# Mutations in an antibody Fv modelled against a SUKH-4 family immunity protein

The target is a SUKH-4 family immunity protein from Streptomyces, or possibly one domain of it.

Target sequence: MEGASPAPLPGPPLLGTKTAAGPALLTDATTTTAAALPQLFSTARVLRTPPESLPPGLTDVTARRVLTDIGLPTMQEKGIRLEPDYDKFLSELPWTQGLQPPAETGPFFQIGLWSGAELVIDGPTGHILRMPRSTDESGLDGYLVATNLDRFLAMVTWWITGRRILNTIENRDEEHLFRQHIEDAVWIIDNAGSRAQIWTYALYND

Starting Fv, with the heavy and light chains each numbered sequentially: VH: EVQLAESGGGLVQPGGSLRLSCAASGFTLKKYAMHWVRQVTGNGLEWVSTINRDGYTYYSDSVKGRFTVSRENAKNALFLQINGLRAGDTAVYYCARSTGNSPSDFALWGRGTLVTVSS VL: DIQMTQSPSSLSASLGDRVTITCRASQTVDDALNWYQQKPGKAPKLLIYGAAFLQIGVPSRFSGSGSGTDFTLTISSLQPEDFATYYCQQYYLRSPSTFGQGTRLEIK

This is the structural model for those sequences.
């Protein structure tokens, strides 16, 4: 055996073995997300936003389509909180004073919280950002968590499903490999958004 | 104040060994995937090695079997043991932090440490 | 391994010019591509990640585009601090990450 290294991970299984479980979600993200959300959160908890309620500054086509045609779940799980029935849902938020500003110019519209930070959509680009509430966090890693709302929901679906399964795994080596499968799925959906530390931090520090 | 600082480079004969160190400040090193990347004078950059948050290690084919990456969490430091050195290993060695878990976007680099393998 | 080829290998330009640098992968890397700037005696600096996303703190005159095998870095109006060497890097899932050979941008 070479050193203390564990058994090699499988080859690029999510890329070379695109199946109904993981890679199929990538190829049919919009359709698969629409079918998966009610199964994950119940139909009553997935709420669509009326087109007339969309703020004018939210010009990103994908964000508008997702909000009106698919909806967002009302949920609070694994540090993510989405509340499409909240009075201030899609209210404009200024970027936190004193933080290095993002590359995105706004306006920014709130959709929820993730571990104490605001989740917002950048109106023009549809980028999903995590906006810290205080200047204690460095901006070095940026704020992007997903490149659009459709990919964000697909990532959340996989990440929540994966973490529920992870809680049932007793063997430490199997648990390690399964964490890596969750990371790979998030990467395949949105490699730019998957760079956000928050997607992986909780997988290793719970 | 988030920084990486490499040390331990120097002049070594072919077949020799060195231990490179990388001290992290302003962040907890074990919370990140950490990497070694080298740059040969006049040539491009080459990924060398990665240690993930969970301690699993990965190596490029050019160094596999000769180099060993490790970390000491109590010292907040990354190490690269480099053995069986060849002329082709002459390079500036950087440690880097990626934002994600894979050897991806290296947003944080040290200043590098020079390893020279001479006859 | 996935080979990354940059063009041109060197380039002379004047202040205010629009500059483009290209990078080609030997196989698809989707949008898993980064751009770095490096000045003499310094470590590389990340400019663009995920083919087109601007790293925090990087001026908006830098932009990236492309997917699959062909990628472009553009500087819309060249500034004095932009004279440097530029590298692309692919980070396709579970493949060893590799860099292009570099493009040196010099003052005309």
């Amino acid at each position: 055996m070479e050193g203390a290294s564990p058994a090699p991970l499988p080859g690029p299984p999510l890329l070379g073995t695109k199946t109904a479980a993981g890679p199929a979600l990538l190829t049919d993200a919009t359709t698969t997300t629409a079918a998966a959300l009610p199964q994950l959160f119940s139909t009553a908890r997935v709420l669509r936003t009326p087109p007339e309620s969309l703020p004018p500054g939210l010009t990103d086509v994908t964000a508008r389509r997702v909000l009106t045609d698919i909806g967002l779940p009302t949920m609070q799980e694994k540090g993510i909180r989405l509340e499409p029935d909240y009075d201030k849902f899609l209210s404009e938020l200024p970027w936190t004073q004193g933080l290095q500003p993002p590359a995105e110019t706004g306006p920014f519209f709130q959709i929820g919280l993730w571990s104490g930070a605001e989740l917002v959509i950048d109106g023009p680009t549809g980028h999903i950002l995590r906006m810290p509430r205080s200047t204690d966090e460095s901006g070095l890693d940026g704020y992007l968590v997903a490149t659009n709302l459709d990919r964000f929901l697909a990532m959340v679906t996989w990440w929540i499903t994966g973490r529920r399964i992870l809680n049932t795994i007793e063997n430490r080596d199997e648990e390690h490999l399964f964490r890596q499968h969750i990371e790979d799925a998030v990467w395949i959906i949105d490699n730019a958004g998957s760079r956000a530390q928050i997607w992986t931090y909780a997988l290793y520090n719970d | 104040e988030v920084q990486l600082a490499e040390s331990g480079g120097g002049l070594v004969q072919p077949g020799g060994s060195l231990r490179l160190s990388c001290a992290a400040s302003g962040f907890t090193l074990k919370k990140y995937a950490m990497h070694w990347v080298r740059q040969v004078t006049g040539n491009g950059l080459e990924w060398v090695s990665t240690i993930n948050r969970d301690g699993y290690t990965y190596y490029s084919d050019s160094v596999k079997g000769r180099f060993t990456v490790s970390r000491e969490n109590a010292k907040n430091a990354l190490f690269l043991q480099i053995n069986g050195l060849r002329a082709g290993d002459t390079a500036v060695y950087y440690c880097a932090r990626s934002t994600g878990n894979s050897p991806s976007d290296f947003a944080l680099w040290g200043r590098g440490t020079l390893v020279t393998v001479s006859s | 391994d996935i080979q990354m080829t940059q063009s041109p290998s060197s380039l002379s330009a004047s202040l205010g010019d629009r500059v483009t640098i290209t990078c080609r992968a030997s196989q698809t890397v989707d949008d898993a591509l980064n751009w770095y700037q490096q000045k003499p005696g310094k470590a590389p600096k990340l400019l663009i990640y995920g083919a087109a996303f601007l790293q925090i703190g990087v001026p908006s005159r830098f932009s990236g585009s492309g997917s699959g095998t062909d990628f472009t870095l553009t500087i819309s109006s060249l500034q004095p601090e932009d004279f440097a060497t530029y590298y692309c890097q692919q980070y396709y899932l579970r493949s060893p990450s590799t860099f292009g050979q570099g493009t040196r941008l010099e003052i005309k």

All structures and binding outcomes described here are computed predictions, and none has been measured.

Round 1. Heavy S102P, in CDR-H3, gives stronger predicted binding than the starting design. Neither serine nor proline keeps a steady contact with the target, although heavy V2 now packs against target L140. Proline restricts the backbone and may steady the loop, but the contacts at this position do not explain the gain. The mutant becomes the parent.

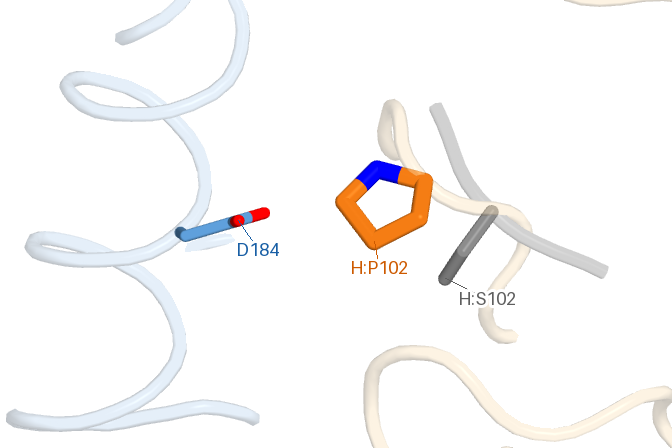
Heavy S102P near target D184, with the old side chain in gray, the new one in orange and the target in blue. These views use one predicted model apiece and draw its polar contacts as dashes; only those that persist from model to model count as bonds in the text.

Round 2. Light D31N, in CDR-L1, leaves predicted binding about the same. Both side chains hydrogen bond to target N191, so this contact evidently does not need a negative charge. Elsewhere, heavy V2 leaves target L140. The parent is retained.

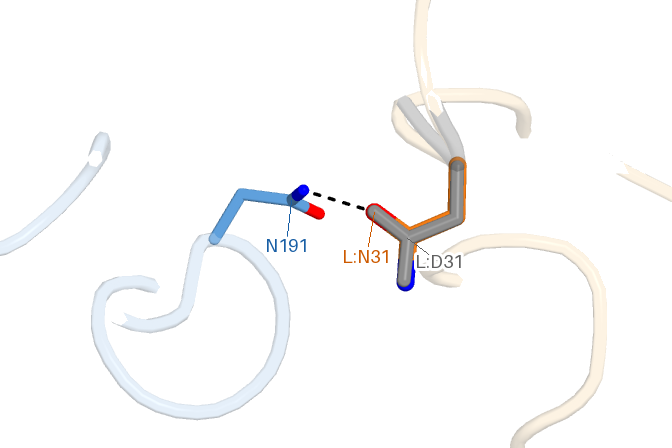
Light D31N with target N191.

Round 3. With the framework mutation light Y49S, predicted binding is much weaker. The tyrosine packs against target R195, and serine still touches that residue and adds a hydrogen bond. However, the pose shifts: heavy T99 loses its packing on target D141 and R195, and heavy V2 leaves target L140. New contacts, including a salt bridge from heavy K31 to target E137, do not compensate. The ring probably provides a broad support for the arginine that serine cannot supply. The mutation is discarded.

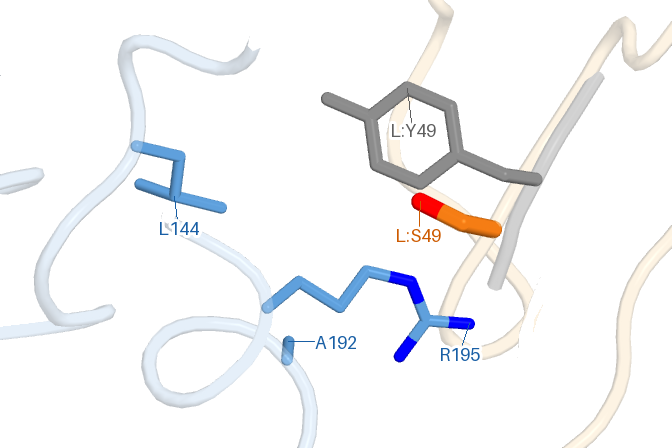
Light Y49S with target L144, A192 and R195.

Round 4. Light Q55D, in CDR-L2, makes no appreciable difference to predicted binding. A hydrogen bond to target R195 becomes a salt bridge. The pose moves, adding contacts with target H176, Q180 and Y201 while heavy V2 loses target L140. The arginine already pairs with heavy D105 in the starting design, so another acidic partner may have little to add. The parent stays as it is.

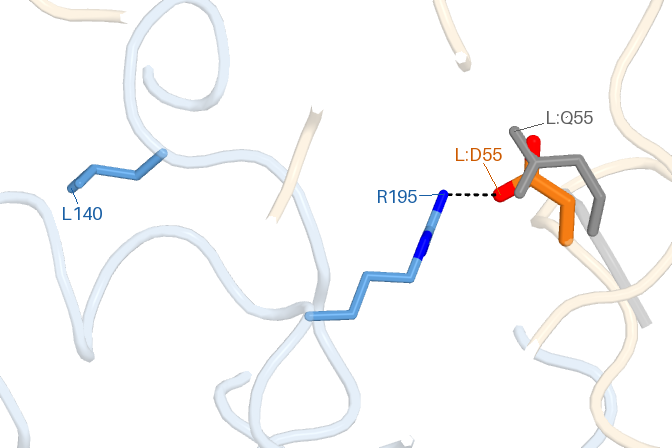
Light Q55D with target L140 and R195.

Round 5. Predicted binding is stronger with heavy P103N, in CDR-H3. Neither residue makes a steady target contact in this comparison. In the shifted pose, heavy T99 gains a hydrogen bond to target R195 and heavy N101 stops packing on target E183. The benefit is presumably indirect, perhaps because a neutral, more flexible residue after heavy P102 lets the loop settle differently. The new parent carries both CDR-H3 mutations.

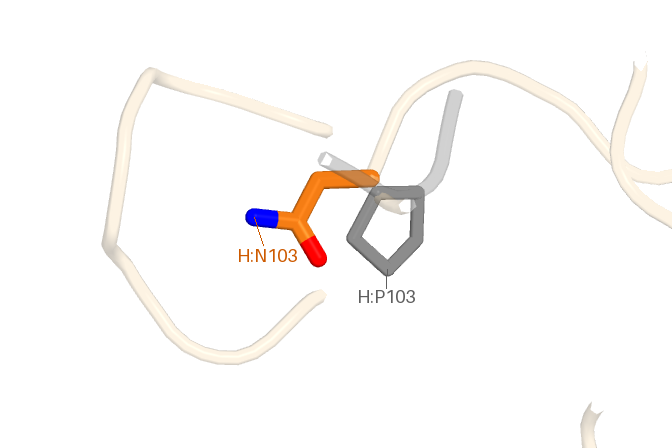
Heavy P103N, with no target residue close enough to be drawn.

Round 6. Light A32S, in CDR-L1, makes predicted binding far weaker. The alanine methyl group packs against target W187, whereas serine gives up that contact and hydrogen bonds to target N191. Heavy K31 also gains a hydrogen bond to target Y201. The result suggests that a small nonpolar group fits beside the tryptophan better than a hydroxyl, even one that finds a partner. Alanine is kept.

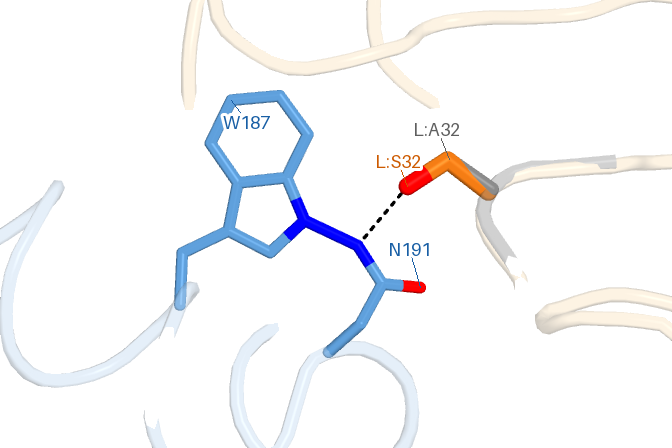
Light A32S with target W187 and N191.

Round 7. Heavy D54S, in CDR-H2, leads to much weaker predicted binding. Aspartate hydrogen bonds to target H176 and packs against both it and target Y204, while serine only grazes them. As the pose changes, heavy Y56 loses its hydrogen bond to target D173, and heavy R53 gains a salt bridge to target E183. The carboxylate, which reaches farther than a serine hydroxyl and suits a histidine partner, appears to anchor this loop. The parent is unchanged.

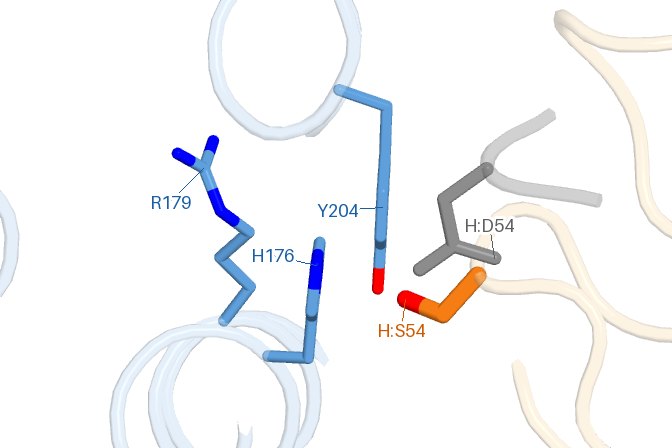
Heavy D54S with target H176, R179 and Y204.

Round 8. For light L93P, in CDR-L3, predicted binding is far weaker. Leucine lies across target D184, W187 and I188 on one face of a helix, but proline reaches only the tryptophan. The pose shifts, and heavy T99 and G100 lose their hydrogen bonds to target R195, although heavy N103 gains one to target W187. Reduced nonpolar coverage is a likely cause, and proline's backbone constraint may contribute. The mutation is not carried forward.

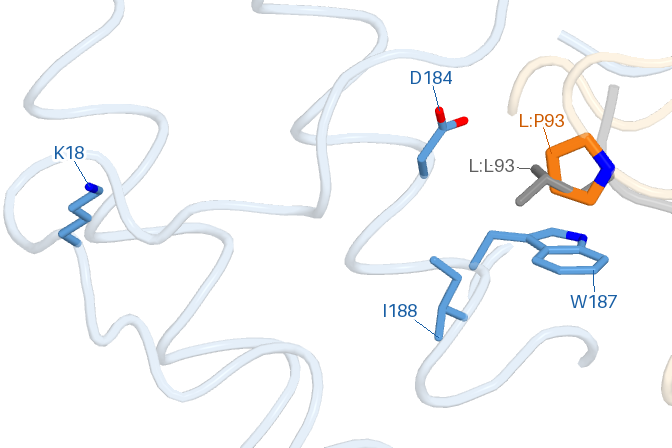
Light L93P with target K18, D184, W187 and I188.

Round 9. Heavy Y56F, in CDR-H2, yields weaker predicted binding. The ring still packs on target H176 and now touches target R172, but removing the hydroxyl removes the hydrogen bond to target D173. In the altered pose, heavy D54 loses its packing on target H176 and heavy T99 its hydrogen bond to target R195. An aromatic ring alone seems insufficient here, and tyrosine remains.

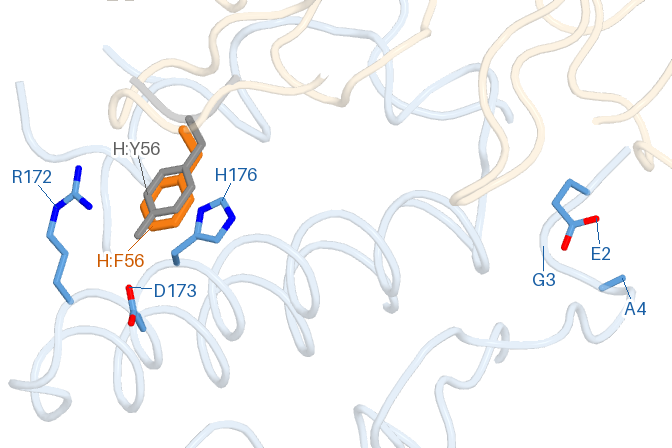
Heavy Y56F with target E2, G3, A4, R172, D173 and H176.

Round 10. Predicted binding is essentially unchanged by light F53Y, in CDR-L2. Either ring packs against target H127, L144, T147 and A192, and the added hydroxyl makes no hydrogen bond to the target. Elsewhere, heavy Y56 gains one to target R172. This largely nonpolar patch appears to accept both aromatic residues, and the parent keeps phenylalanine.

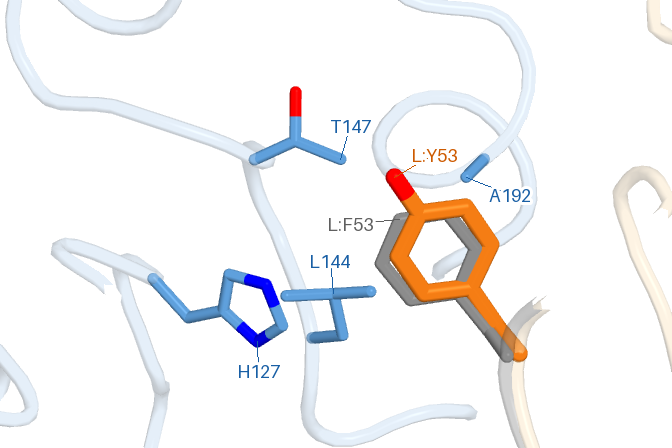
Light F53Y with target H127, L144, T147 and A192.

Round 11. Heavy R53Y, in CDR-H2, results in weaker predicted binding. Both residues pack on target Y204, but the hydrogen bond switches from target Q197 to E183 and the pose moves. Arginine's flexibility and positive charge may better suit a region bordered by acidic residues, though the exchange of contacts does not establish this. The mutation is dropped.

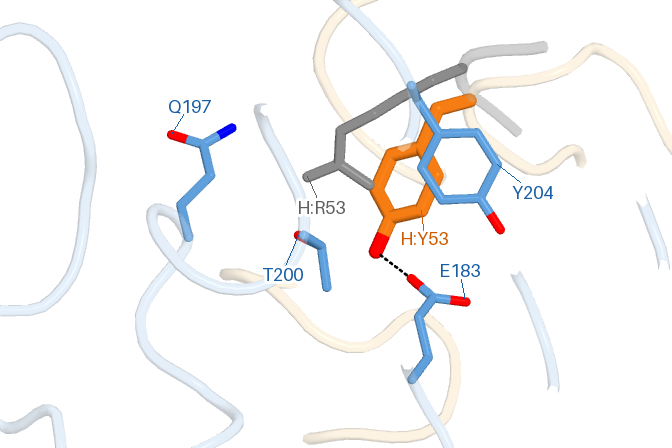
Heavy R53Y with target E183, Q197, T200 and Y204.

Round 12. Light D31N, now made in the parent that includes heavy P103N, gives stronger predicted binding. As in round 2, the hydrogen bond to target N191 persists. The gains are distant: heavy R53 forms a salt bridge with target D206 and hydrogen bonds to the backbone of target Y201, while heavy R97 bonds to the backbone of target L140. The local contact does not explain why the two rounds differ. The effect may depend on the CDR-H3 sequence or partly reflect variation between predictions. This mutant becomes the parent.

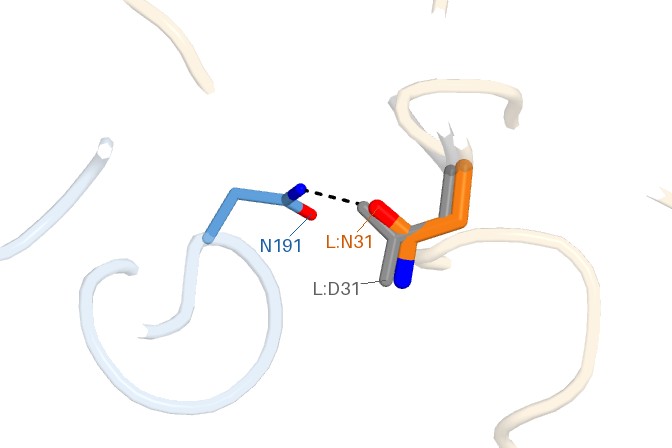
Light D31N in the heavy S102P, P103N background, with target N191.

Round 13. With light A32F, in CDR-L1, predicted binding becomes much weaker. Phenylalanine keeps the packing on target W187 and extends to target N191, but the pose shifts. Heavy R53 trades its bonds to target Y201 and D206 for one to target T200, and heavy V2 leaves target L140. Added packing by heavy K31 and P102 does not make up the loss. Together with round 6, this suggests a tight site that accommodates neither polarity nor bulk. Alanine again stays.

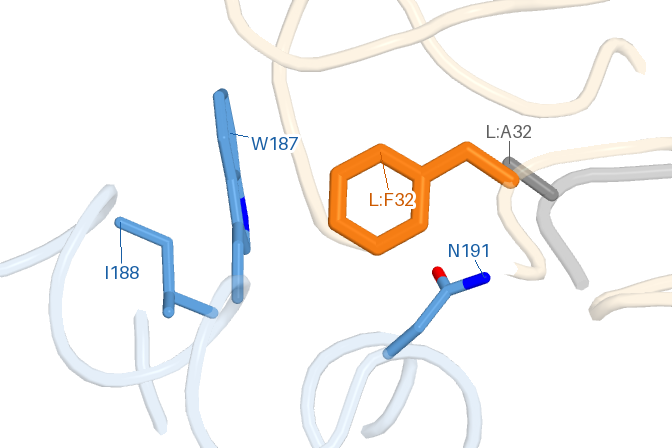
Light A32F with target W187, I188 and N191.

Round 14. Heavy Y56D, in CDR-H2, weakens predicted binding. Tyrosine packs against target M1 and H176 and hydrogen bonds to target D173, whereas aspartate instead hydrogen bonds to target H176 and Q180. The pose changes, costing contacts that include heavy Y32 on target D141 and heavy R53 with the target Y201 backbone. Both replacements at this position lose the bond to target D173, which points to the value of a hydroxyl donor at the end of a ring. The parent is retained.

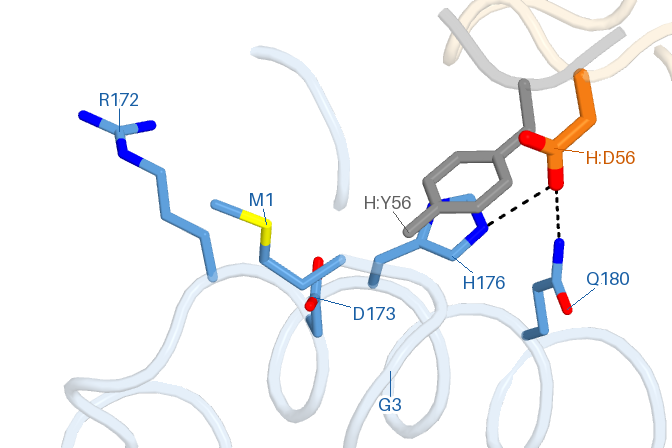
Heavy Y56D with target M1, G3, R172, D173, H176 and Q180.

Round 15. Predicted binding is weaker with heavy N103D, in CDR-H3. In this parent, the asparagine backbone hydrogen bonds to target W187, while aspartate has no steady contact. The shifted pose also loses the hydrogen bonds from heavy K31 to target Q197 and from heavy Y32 to target D141, despite some new packing elsewhere. Because the lost local bond involves the backbone, the charge probably acts through loop shape or placement. Asparagine fares better than either proline or aspartate and is kept.

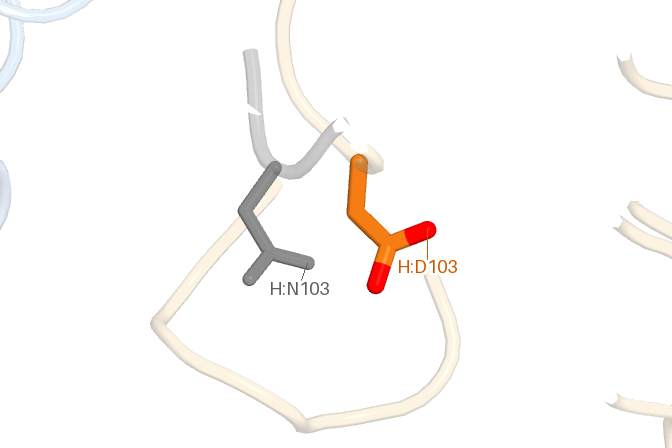
Heavy N103D, with the old binder laid onto the new pose and no target residue close enough to be drawn.

The best design comes from round 12 and carries heavy S102P, heavy P103N and light D31N. Its predicted binding is much stronger than that of the starting design, and its interface is modelled with confidence.

Final Fv: VH: EVQLAESGGGLVQPGGSLRLSCAASGFTLKKYAMHWVRQVTGNGLEWVSTINRDGYTYYSDSVKGRFTVSRENAKNALFLQINGLRAGDTAVYYCARSTGNPNSDFALWGRGTLVTVSS VL: DIQMTQSPSSLSASLGDRVTITCRASQTVDNALNWYQQKPGKAPKLLIYGAAFLQIGVPSRFSGSGSGTDFTLTISSLQPEDFATYYCQQYYLRSPSTFGQGTRLEIK

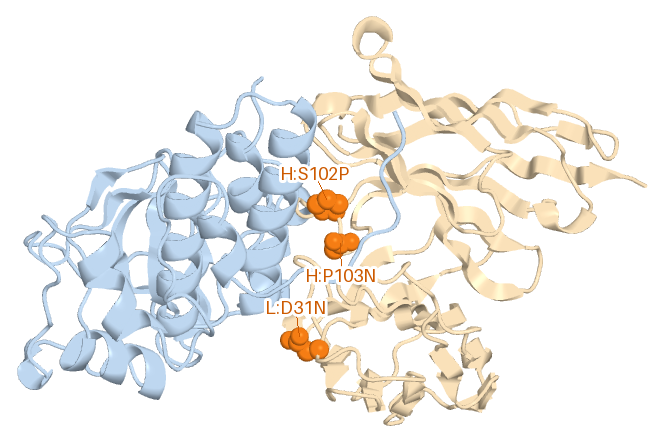
The final complex, with the target in pale blue, the binder in pale orange and the side chains that differ from the start as orange spheres.

Around target W187, the predictions favor well-fitted nonpolar side chains: a small alanine at light 32 and a leucine at light 93 that also covers target D184 and I188. Neighboring target N191 takes hydrogen bonds from light Y91 and light 31, where asparagine does at least as well as aspartate. Target R195 is best served by the ring of light Y49, with polar contacts from light Q55 and heavy T99, G100 and D105. The patch around target L144 accepts phenylalanine or tyrosine at light 53.

In CDR-H2, the predictions favor arginine at heavy 53 near target Y204 and D206, aspartate at heavy 54 against target H176, and tyrosine at heavy 56 to reach target D173. In CDR-H3, they prefer proline at heavy 102 and neutral asparagine at heavy 103, probably for loop shape. Changes to avoid are shortening light Y49, light L93 or heavy D54, adding polarity or bulk at light 32, removing the hydroxyl of heavy Y56, and placing tyrosine at heavy 53 or aspartate at heavy 103. Across these rounds, a new hydrogen bond or salt bridge is no guarantee of stronger predicted binding when it costs existing packing or displaces the pose.